# Substitutions in a nanobody directed at a VapC toxin

The target was a bacterial VapC family toxin from a type II toxin-antitoxin system: MSSRLLLDTHVALWWFSANPRLNAESLEEIAQSECWLSAASVWEVAIKFKLGKLPITPTAFLVAANVGGFRLLNITPSHTIATADLPVFHSDPFDRLLLAQAKLEKLTLITADNTLLAYGKNVRCL

The starting binder was a 113-residue nanobody, numbered here sequentially: EVQLVESGGGVVQPGGSLRLSCVASRININAYGMAWYRQTPGNQRDWLATILGRGISTYADSVKGRFTVSRDNAKNTVYLQMNSLRPEDTALYYCRDIEDRYWGQGTLVTVSS

Modelled complex:
């Protein structure tokens, strides 16, 4: 096994839609890695779907993850508590939760947002 | 420039069927998730169905079981098969990519006796 990855919501959507923002190297790495998707991402999709910002239901997003062989990561109180220890570089609650989960679960967070790199070496930007 | 062109709309009786097409130019639809919407005058566009680049489809409850989204990558086309049509399905139907970058002009569907 090469890597244990936590994909943020947008990177997961890019994978499920075969978006060309994922270059050949990124596609191969994700395909060969142990990939995780957080319940926080499912929740973010639910919000964006309800607001009309994303035309995919949270159920279909979860089905796509399951078909793609992704492991599902529940949100625990330890994860939510750990968000309080994050430096105030970023205010988006979904990103902060993913950062905390990646740290506690020893996953590499794969994100499209390069501002998250400030949180440490367990964050990689595409 | 990228264009999405919807077609296949028309007048049909209740219980009838229509197949809508959305032909894309200058993008490969297999590299995008694509969605269908409809709009009646004075209302927001309602989401109906989405097909992802990897083939997963999802539907609004109002059309589930009656509408089917599909794609033909060789023709760079997304379809919406609409069965068991009802008068409330009367609307202007649009396709778009799921990242909301490209919209079509729409095709009118009228369901009446």
């Amino acid at each position: 096994m090469s890597s244990r990855l936590l994909l943020d919501t947008h990177v997961a959507l890019w994978w499920f839609s075969a978006n060309p923002r994922l270059n050949a190297e990124s596609l191969e790495e994700i395909a060969q890695s142990e990939c995780w998707l957080s319940a926080a991402s499912v929740w973010e999709v639910a919000i964006k779907f309800k607001l009309g910002k994303l035309p995919i239901t949270p159920t279909a997003f979860l089905v796509a993850a399951n078909v793609g062989g992704f492991r599902l990561l529940n949100i625990t109180p330890s994860h939510t508590i750990a968000t309080a220890d994050l430096p105030v570089f970023h205010s988006d609650p979904f990103d902060r939760l993913l950062l905390a989960q990646a740290k506690l679960e020893k996953l590499t967070l794969i994100t499209a947002d390069n501002t998250l790199l400030a949180y440490g070496k367990n964050v990689r930007c595409l | 420039e990228v264009q999405l062109v919807e077609s296949g709309g028309g007048v049909v009786q209740p219980g009838g069927s229509l197949r809508l097409s959305c032909v894309a130019s200058r993008i490969n639809i297999n590299a995008y998730g694509m969605a269908w919407y409809r709009q009646t005058p004075g209302n927001q566009r309602d989401w109906l169905a989405t097909i992802l680049g990897r083939g997963i489809s999802t539907y609004a409850d109002s059309v589930k079981g009656r509408f089917t989204v599909s794609r033909d990558n060789a023709k760079n086309t997304v379809y919406l098969q609409m069965n068991s049509l009802r008068p409330e399905d009367t609307a202007l139907y649009y396709c778009r990519d799921i990242e909301d970058r490209y919209w079509g002009q729409g095709t009118l569907v009228t369901v009446s006796s």

The target site combined helical residues (His10, Leu13 to Ser17, Phe49, Ala60, Val63 and Ala64) with two loops (Ala18 to Pro20 and Leu54 to Thr57). All structures and changes in binding were computed, not measured. Each design was made from and compared with the reference, the best sequence so far. The starting binder was the first reference and had no reliably modelled pose.

## Design 1: T50S/G53S

Thr50 and Gly53, in CDR2, had no assignable contacts. Bearing serine at both positions, the binder was predicted to bind less strongly. Its placement remained uncertain, leaving the decline unexplained.

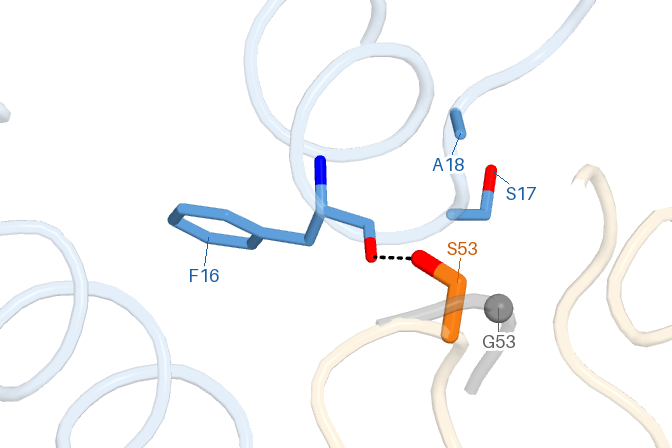
G53S near target Phe16, Ser17 and Ala18, with the old side chain gray, the new one orange and target residues blue. Only one of the repeated predictions is pictured each time, with dashes for its possible hydrogen bonds; the discussion ignores those that don't recur across predictions.

## Design 2: L52I/I98V

The binder was modified at Leu52 in CDR2 and Ile98 in CDR3, neither with known partners, and its predicted affinity fell. Both substitutions introduced beta-branched, nonpolar residues, but no dependable pose showed their effect.

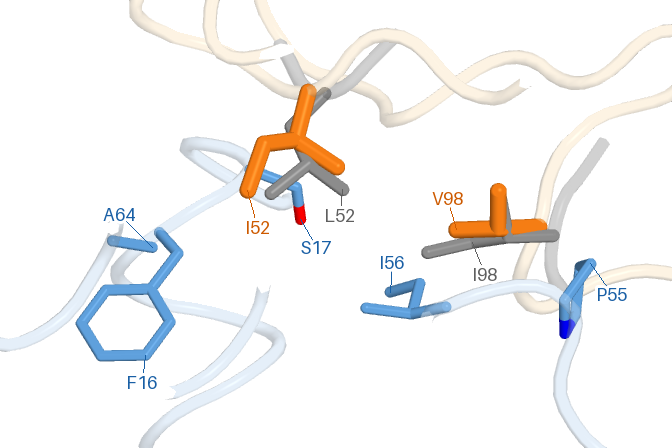
L52I/I98V with target Phe16, Ser17, Pro55, Ile56 and Ala64.

## Design 3: Y32N/R101I

This pair removed a CDR1 aromatic ring and a CDR3 charge, both without defined contacts. The calculations classified it as affinity-reducing. The binding geometry stayed unresolved.

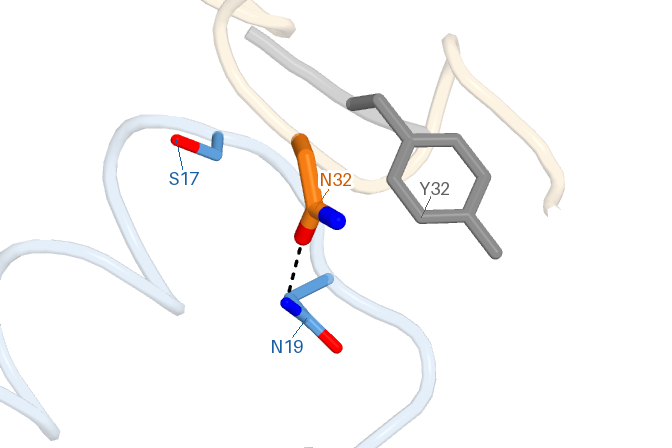
Y32N near target Ser17 and Asn19.

## Design 4: R54W/I98H

Aromatic rings replaced binder Arg54 and Ile98, whose partners were undetermined. Predicted affinity went down, again without a trustworthy structure to explain why.

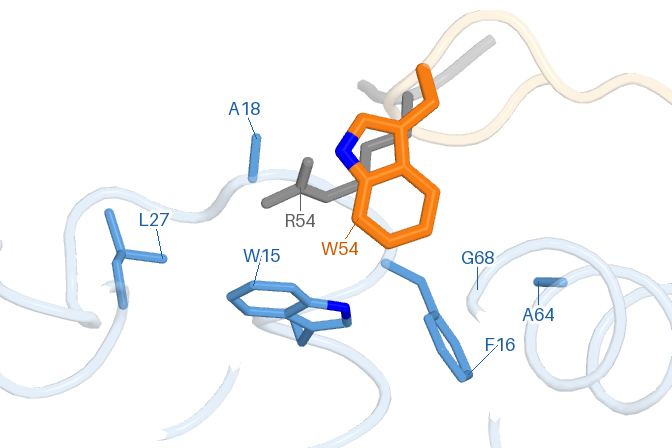
R54W amid target residues including Trp15, Phe16 and Ala64.

## Design 5: A31N/G33Q

Ala31 and Gly33, small CDR1 residues without assignable contacts, received amide side chains. The calculations indicated that this strongly favored complex formation, and the design became the reference.

A defined pose emerged. Binder Asn31 hydrogen-bonded through its backbone to target Ser17 and rested against Ala18. Binder Gln33 hydrogen-bonded to the backbone of target Leu13 and packed against Leu13 and Ser17. The longer, polar side chains probably anchored CDR1 at the end of this helix, although their contributions were not separated.

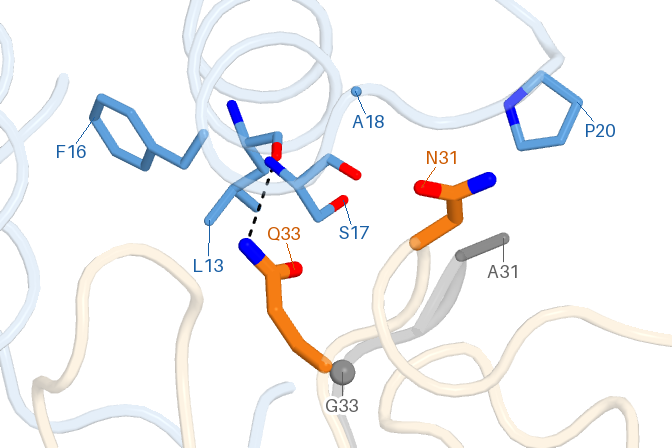
A31N/G33Q with target Leu13, Phe16, Ser17, Ala18 and Pro20.

## Design 6: N30G/Q33H

Binder Asn30 only grazed target Ser17, while Gln33 bonded to the target's Leu13 backbone. Set against the reference, N30G/Q33H showed superior predicted binding and was carried forward.

His33 kept that bond and added packing against target Phe16, while Gly30 remained peripheral. Binder Arg54 exchanged target Val67 for Phe16, and binder Leu52 lost target Ala60. Histidine may have suited this spot by combining hydrogen bonding with a flat packing surface.

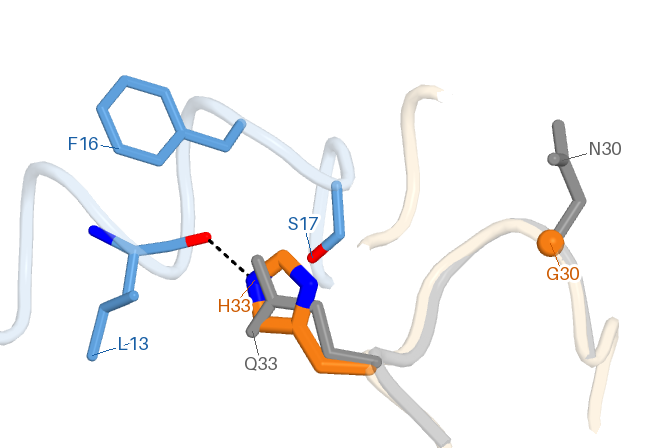
N30G/Q33H with target Leu13, Phe16 and Ser17.

## Design 7: Y32S/A35G

In CDR1, Tyr32 lay against target Pro20, and Ala35 brushed target Pro55. Bearing Y32S/A35G, the binder was predicted to bind much less strongly.

Ser32 merely skimmed target Ser17, and Gly35 had no lasting contact. Binder His33 also lost its packing against target Leu13, and binder Glu99 its hydrogen bond to target Trp14. Aromatic rings stack well on proline, so removing one while adding a flexible glycine may have loosened the loop.

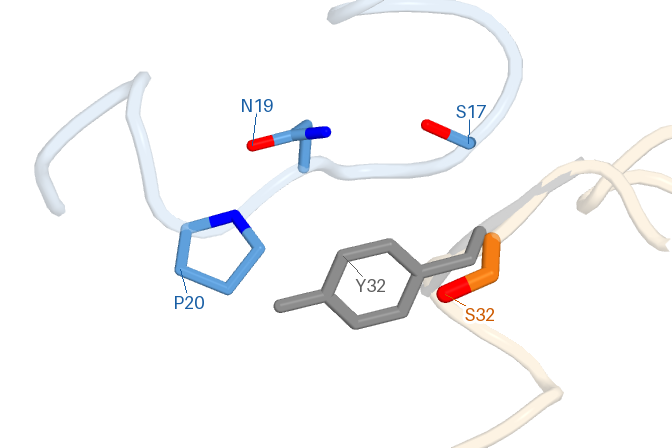
Y32S near target Ser17, Asn19 and Pro20.

## Design 8: L52F/T58P

Binder Leu52 contacted target Ile56, while binder Thr58 hydrogen-bonded to target Thr57 and touched Ala60. When CDR2 was modified through L52F/T58P, predicted affinity fell sharply.

No reliable pose remained. Phenylalanine may have crowded the interface, or proline, which lacks both a hydroxyl and a backbone NH, may have disturbed local hydrogen bonding.

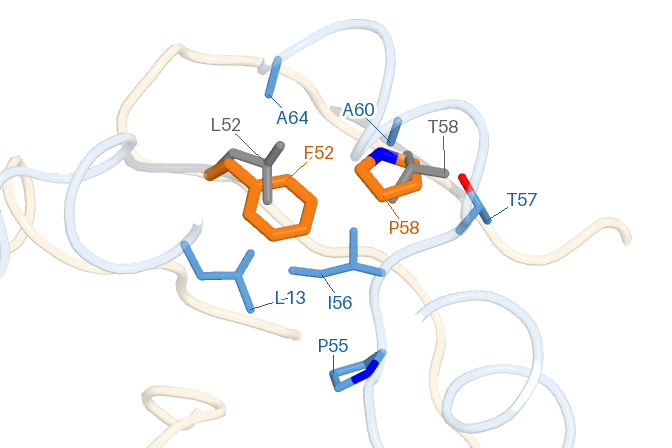
L52F/T58P laid onto the earlier pose, near target Pro55, Ile56, Thr57 and Ala60.

## Design 9: N28D/L52F

Here the replacement of binder Leu52, the neighbor of target Ile56, accompanied a new charge at CDR1 Asn28, which had no persistent contact. The predicted classification was strongly affinity-reducing.

The pose again became uncertain. The shared L52F was the likelier cause, although it was never tested alone.

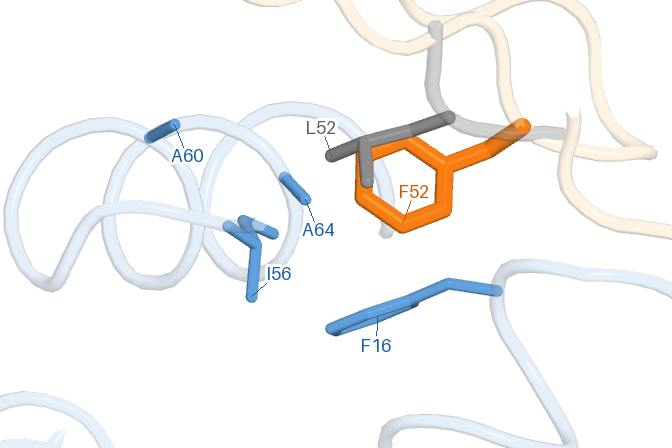
L52F with target Phe16, Ile56, Ala60 and Ala64.

## Design 10: T58S/E99W

Binder Thr58 and Glu99 hydrogen-bonded to target Thr57 and Trp14, respectively. Predicted affinity for T58S/E99W went up, making it the reference.

Both bonds disappeared, and Ser58 made only glancing contact, but Trp99 in CDR3 packed against target His10, Leu13 and Trp14. Binder Ala35 and Trp47 settled against target Pro55 and Thr57, although binder His33 lost its packing with target Leu13. Burying the largely nonpolar helix face plausibly outweighed the lost bonds.

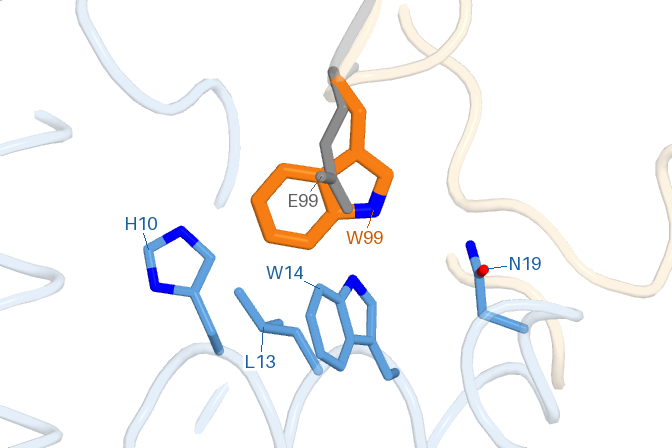
E99W with target His10, Leu13, Trp14 and Asn19.

## Design 11: I56V/I98F

The binder's own Ile56 touched target Val63 and Ala64, while its Ile98 touched target Pro55 and Ile56. The calculations indicated that I56V/I98F strongly disfavored complex formation.

Both positions kept their partners, with Val56 adding target Ala60 and Phe98 adding target Leu54. However, framework Tyr37 lost target Pro55. The bulky ring may have displaced it, but the contacts did not readily explain so large a decline.

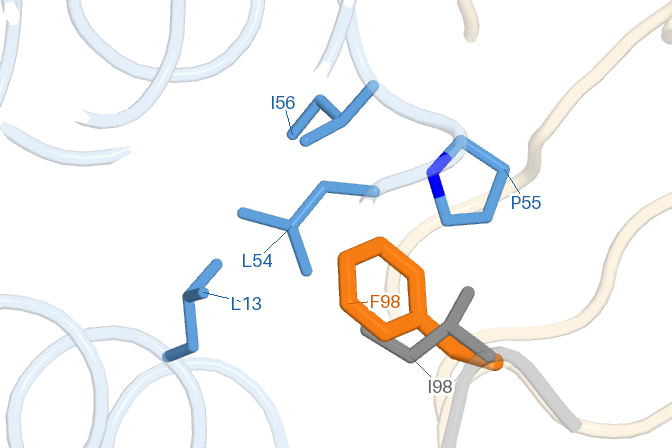
I98F with target Leu13, Leu54, Pro55 and Ile56.

## Design 12: I98V/W99M

In CDR3, Ile98 met target Pro55 and Ile56, and Trp99 covered target His10, Leu13 and Trp14. Compared with the reference, I98V/W99M was superior in predicted binding and replaced it.

The smaller residues retained these contacts. Binder His33 regained its packing against target Leu13, and binder Ile56 reached target Ala60, suggesting that a slimmer CDR3 let neighboring loops seat better. I98V had also appeared in the unfavorable Design 2, but with another partner and background.

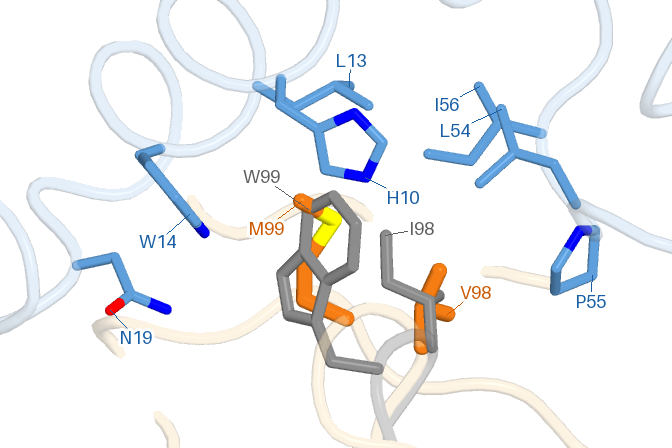
I98V/W99M amid target residues including His10, Leu13, Trp14, Pro55 and Ile56.

## Design 13: H33Y/A35P

Binder His33 bonded to the target's Leu13 backbone beside Phe16 and Ser17, and binder Ala35 rested on target Pro55. Bearing H33Y/A35P, the binder was expected to bind far less strongly.

It could not be placed reliably. Tyrosine may have been too long for histidine's niche, or proline may have distorted the strand.

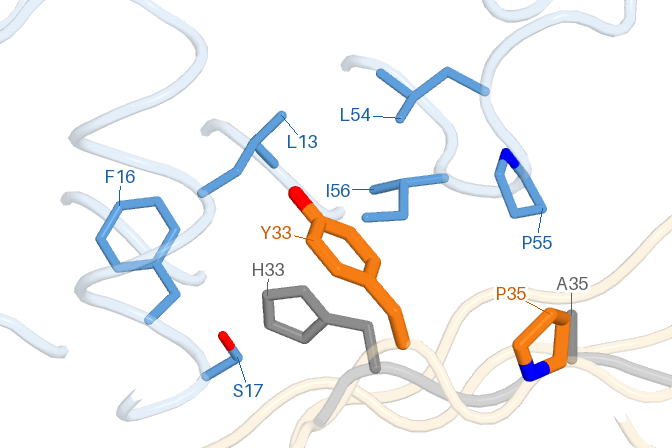
H33Y/A35P near target Leu13, Phe16, Ser17 and Pro55.

## Design 14: T50E/L52H

Binder Thr50 hydrogen-bonded to the backbone of target Pro55, and binder Leu52 lay against target Ile56 and Ala60. With T50E/L52H, modelled affinity fell steeply.

No credible pose was found. Burying a carboxylate and a polar ring against this nonpolar patch was probably costly.

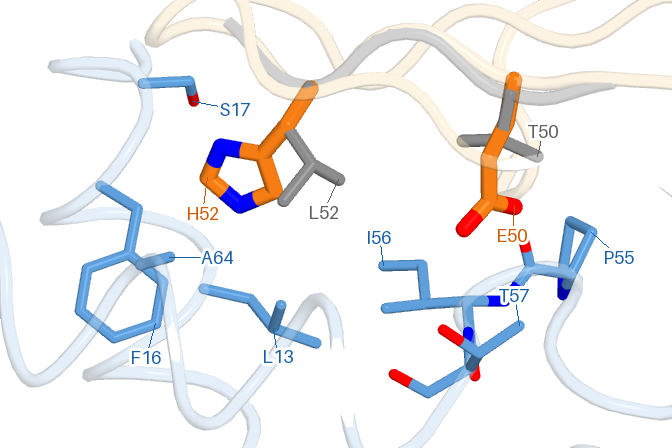
T50E/L52H laid onto the earlier pose, near target Phe16, Pro55, Ile56 and Thr57.

## Design 15: T50I/S58A

This pair removed the hydroxyls of binder Thr50, bonded to target Pro55, and binder Ser58, which lightly touched target Thr57 and Ala60. It was computed to be strongly affinity-reducing.

The binder's placement became doubtful. Given the marginal contacts of Ser58, a lost hydrogen bond or added bulk at position 50 seemed the likelier explanation.

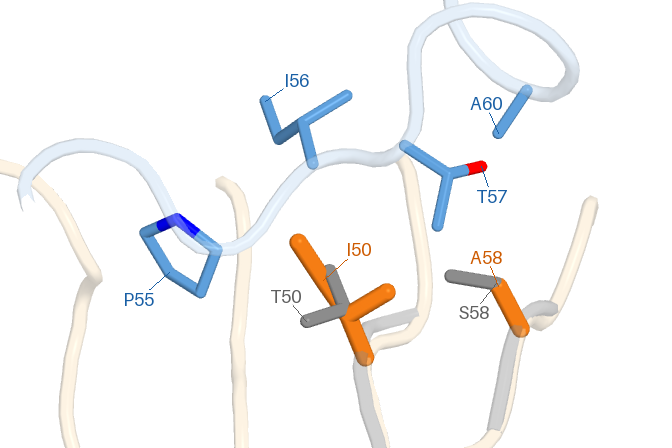
T50I/S58A laid onto the earlier pose, with target Pro55, Ile56, Thr57 and Ala60.

## Design 16: R54F/I56F

Binder Arg54 hydrogen-bonded to the backbones of target Trp15 and Phe16, while binder Ile56 covered target Ala60, Val63 and Ala64. Predicted affinity for the double phenylalanine variant went down.

Phe54 lay instead against target Ala64 and Val67, and Phe56 lost target Ala64. The new nonpolar packing apparently did not repay the loss of arginine's hydrogen bonds.

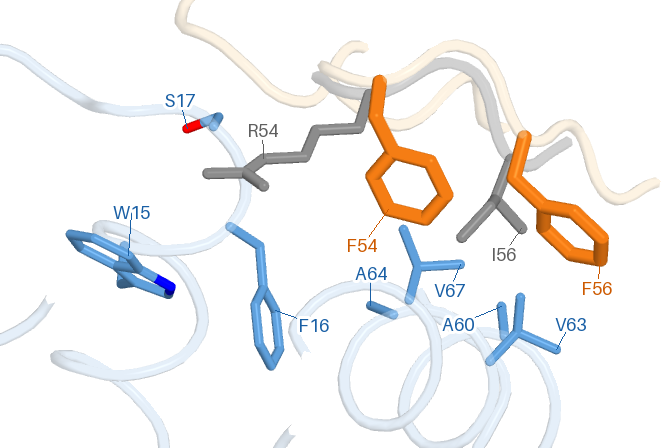
R54F/I56F near target Trp15, Phe16, Ala60, Val63, Ala64 and Val67.

## Design 17: T50A/L52F

These substitutions shortened binder Thr50, the partner of target Pro55, and enlarged binder Leu52, beside target Ile56 and Ala60. The calculations indicated that they strongly disfavored complex formation.

No dependable pose survived. The result matched earlier designs that removed this hydroxyl or introduced this ring, so either could have been responsible.

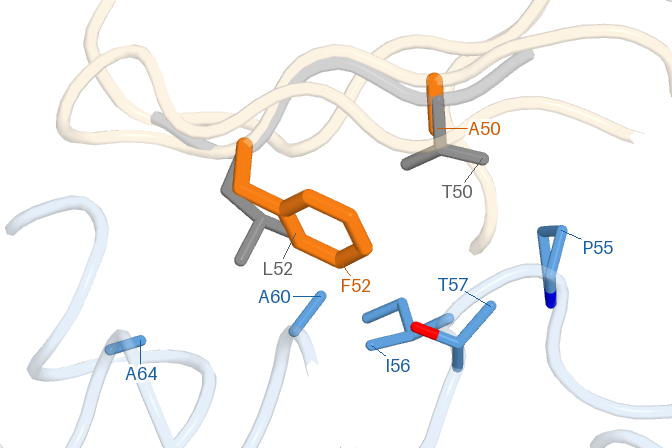
T50A/L52F laid onto the earlier pose, near target Pro55, Ile56 and Ala60.

## Design 18: Y32R/R54L

Binder Tyr32 rested on target Pro20, and binder Arg54 held the target backbone at Trp15 and Phe16. Against the reference, predicted binding of Y32R/R54L was inferior.

Arg32 only brushed target Ser17 and Pro20, while Leu54 packed against target Phe16, Ala64 and Val67 without hydrogen bonding. Binder Asn31 traded its backbone bond to target Ser17 and its Ala18 contact for packing against Ser17, and binder His33 stopped packing against target Leu13. The pair probably weakened the hold on the helix end from both sides.

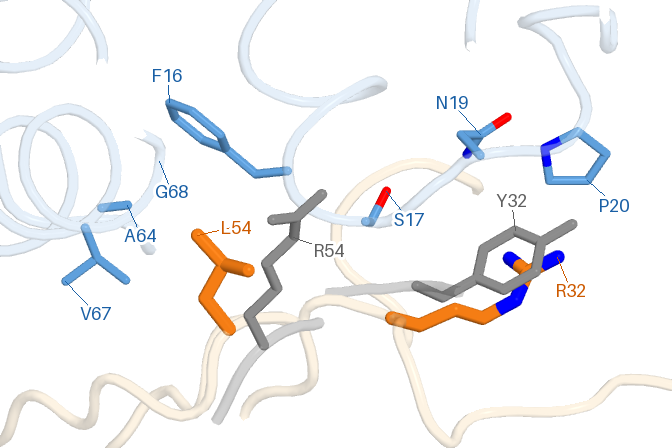
Y32R/R54L near target Phe16, Ser17, Pro20, Ala64 and Val67.

## The final design: N30G/A31N/G33H/T58S/I98V/E99M

Design 12 was the best overall, with predicted binding far stronger than that of the starting binder: EVQLVESGGGVVQPGGSLRLSCVASRINIGNYHMAWYRQTPGNQRDWLATILGRGISSYADSVKGRFTVSRDNAKNTVYLQMNSLRPEDTALYYCRDVMDRYWGQGTLVTVSS

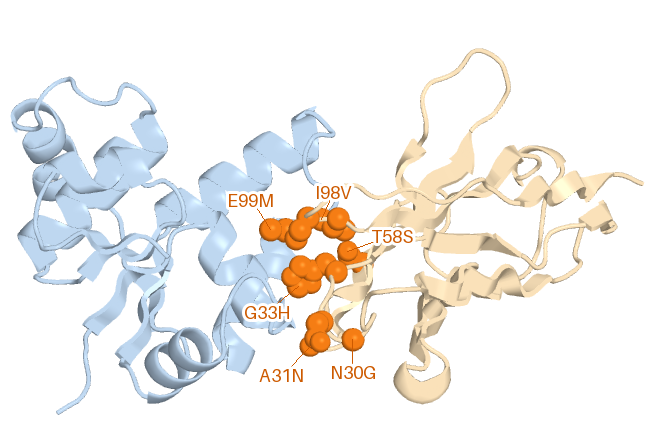
The final complex, with the target pale blue, the binder pale orange and side chains that differ from the start as orange spheres.

The predictions favored a binder that combined hydrogen bonds to the target backbone with closely fitted nonpolar packing. Binder Asn31, His33 and Arg54 supplied polar groups to the helix from target Leu13 to Ser17, and binder Thr50 offered a small hydroxyl side chain to target Pro55. The target's prolines were met by aromatic rings: Pro20 by binder Tyr32, and Pro55 by framework Tyr37 and Trp47.

Elsewhere, the predictions favored moderately sized hydrophobic residues: Leu52 and Ile56 of the binder along target Ile56 to Ala64, Val98 against the target's Pro55 loop, and Met99 over target His10, Leu13 and Trp14. They disfavored designs with phenylalanine at binder position 52, 54, 56 or 98, proline at 35 or 58, or replacements for Tyr32, Thr50 or Arg54. Because every design changed two residues, each single-position preference remained an inference.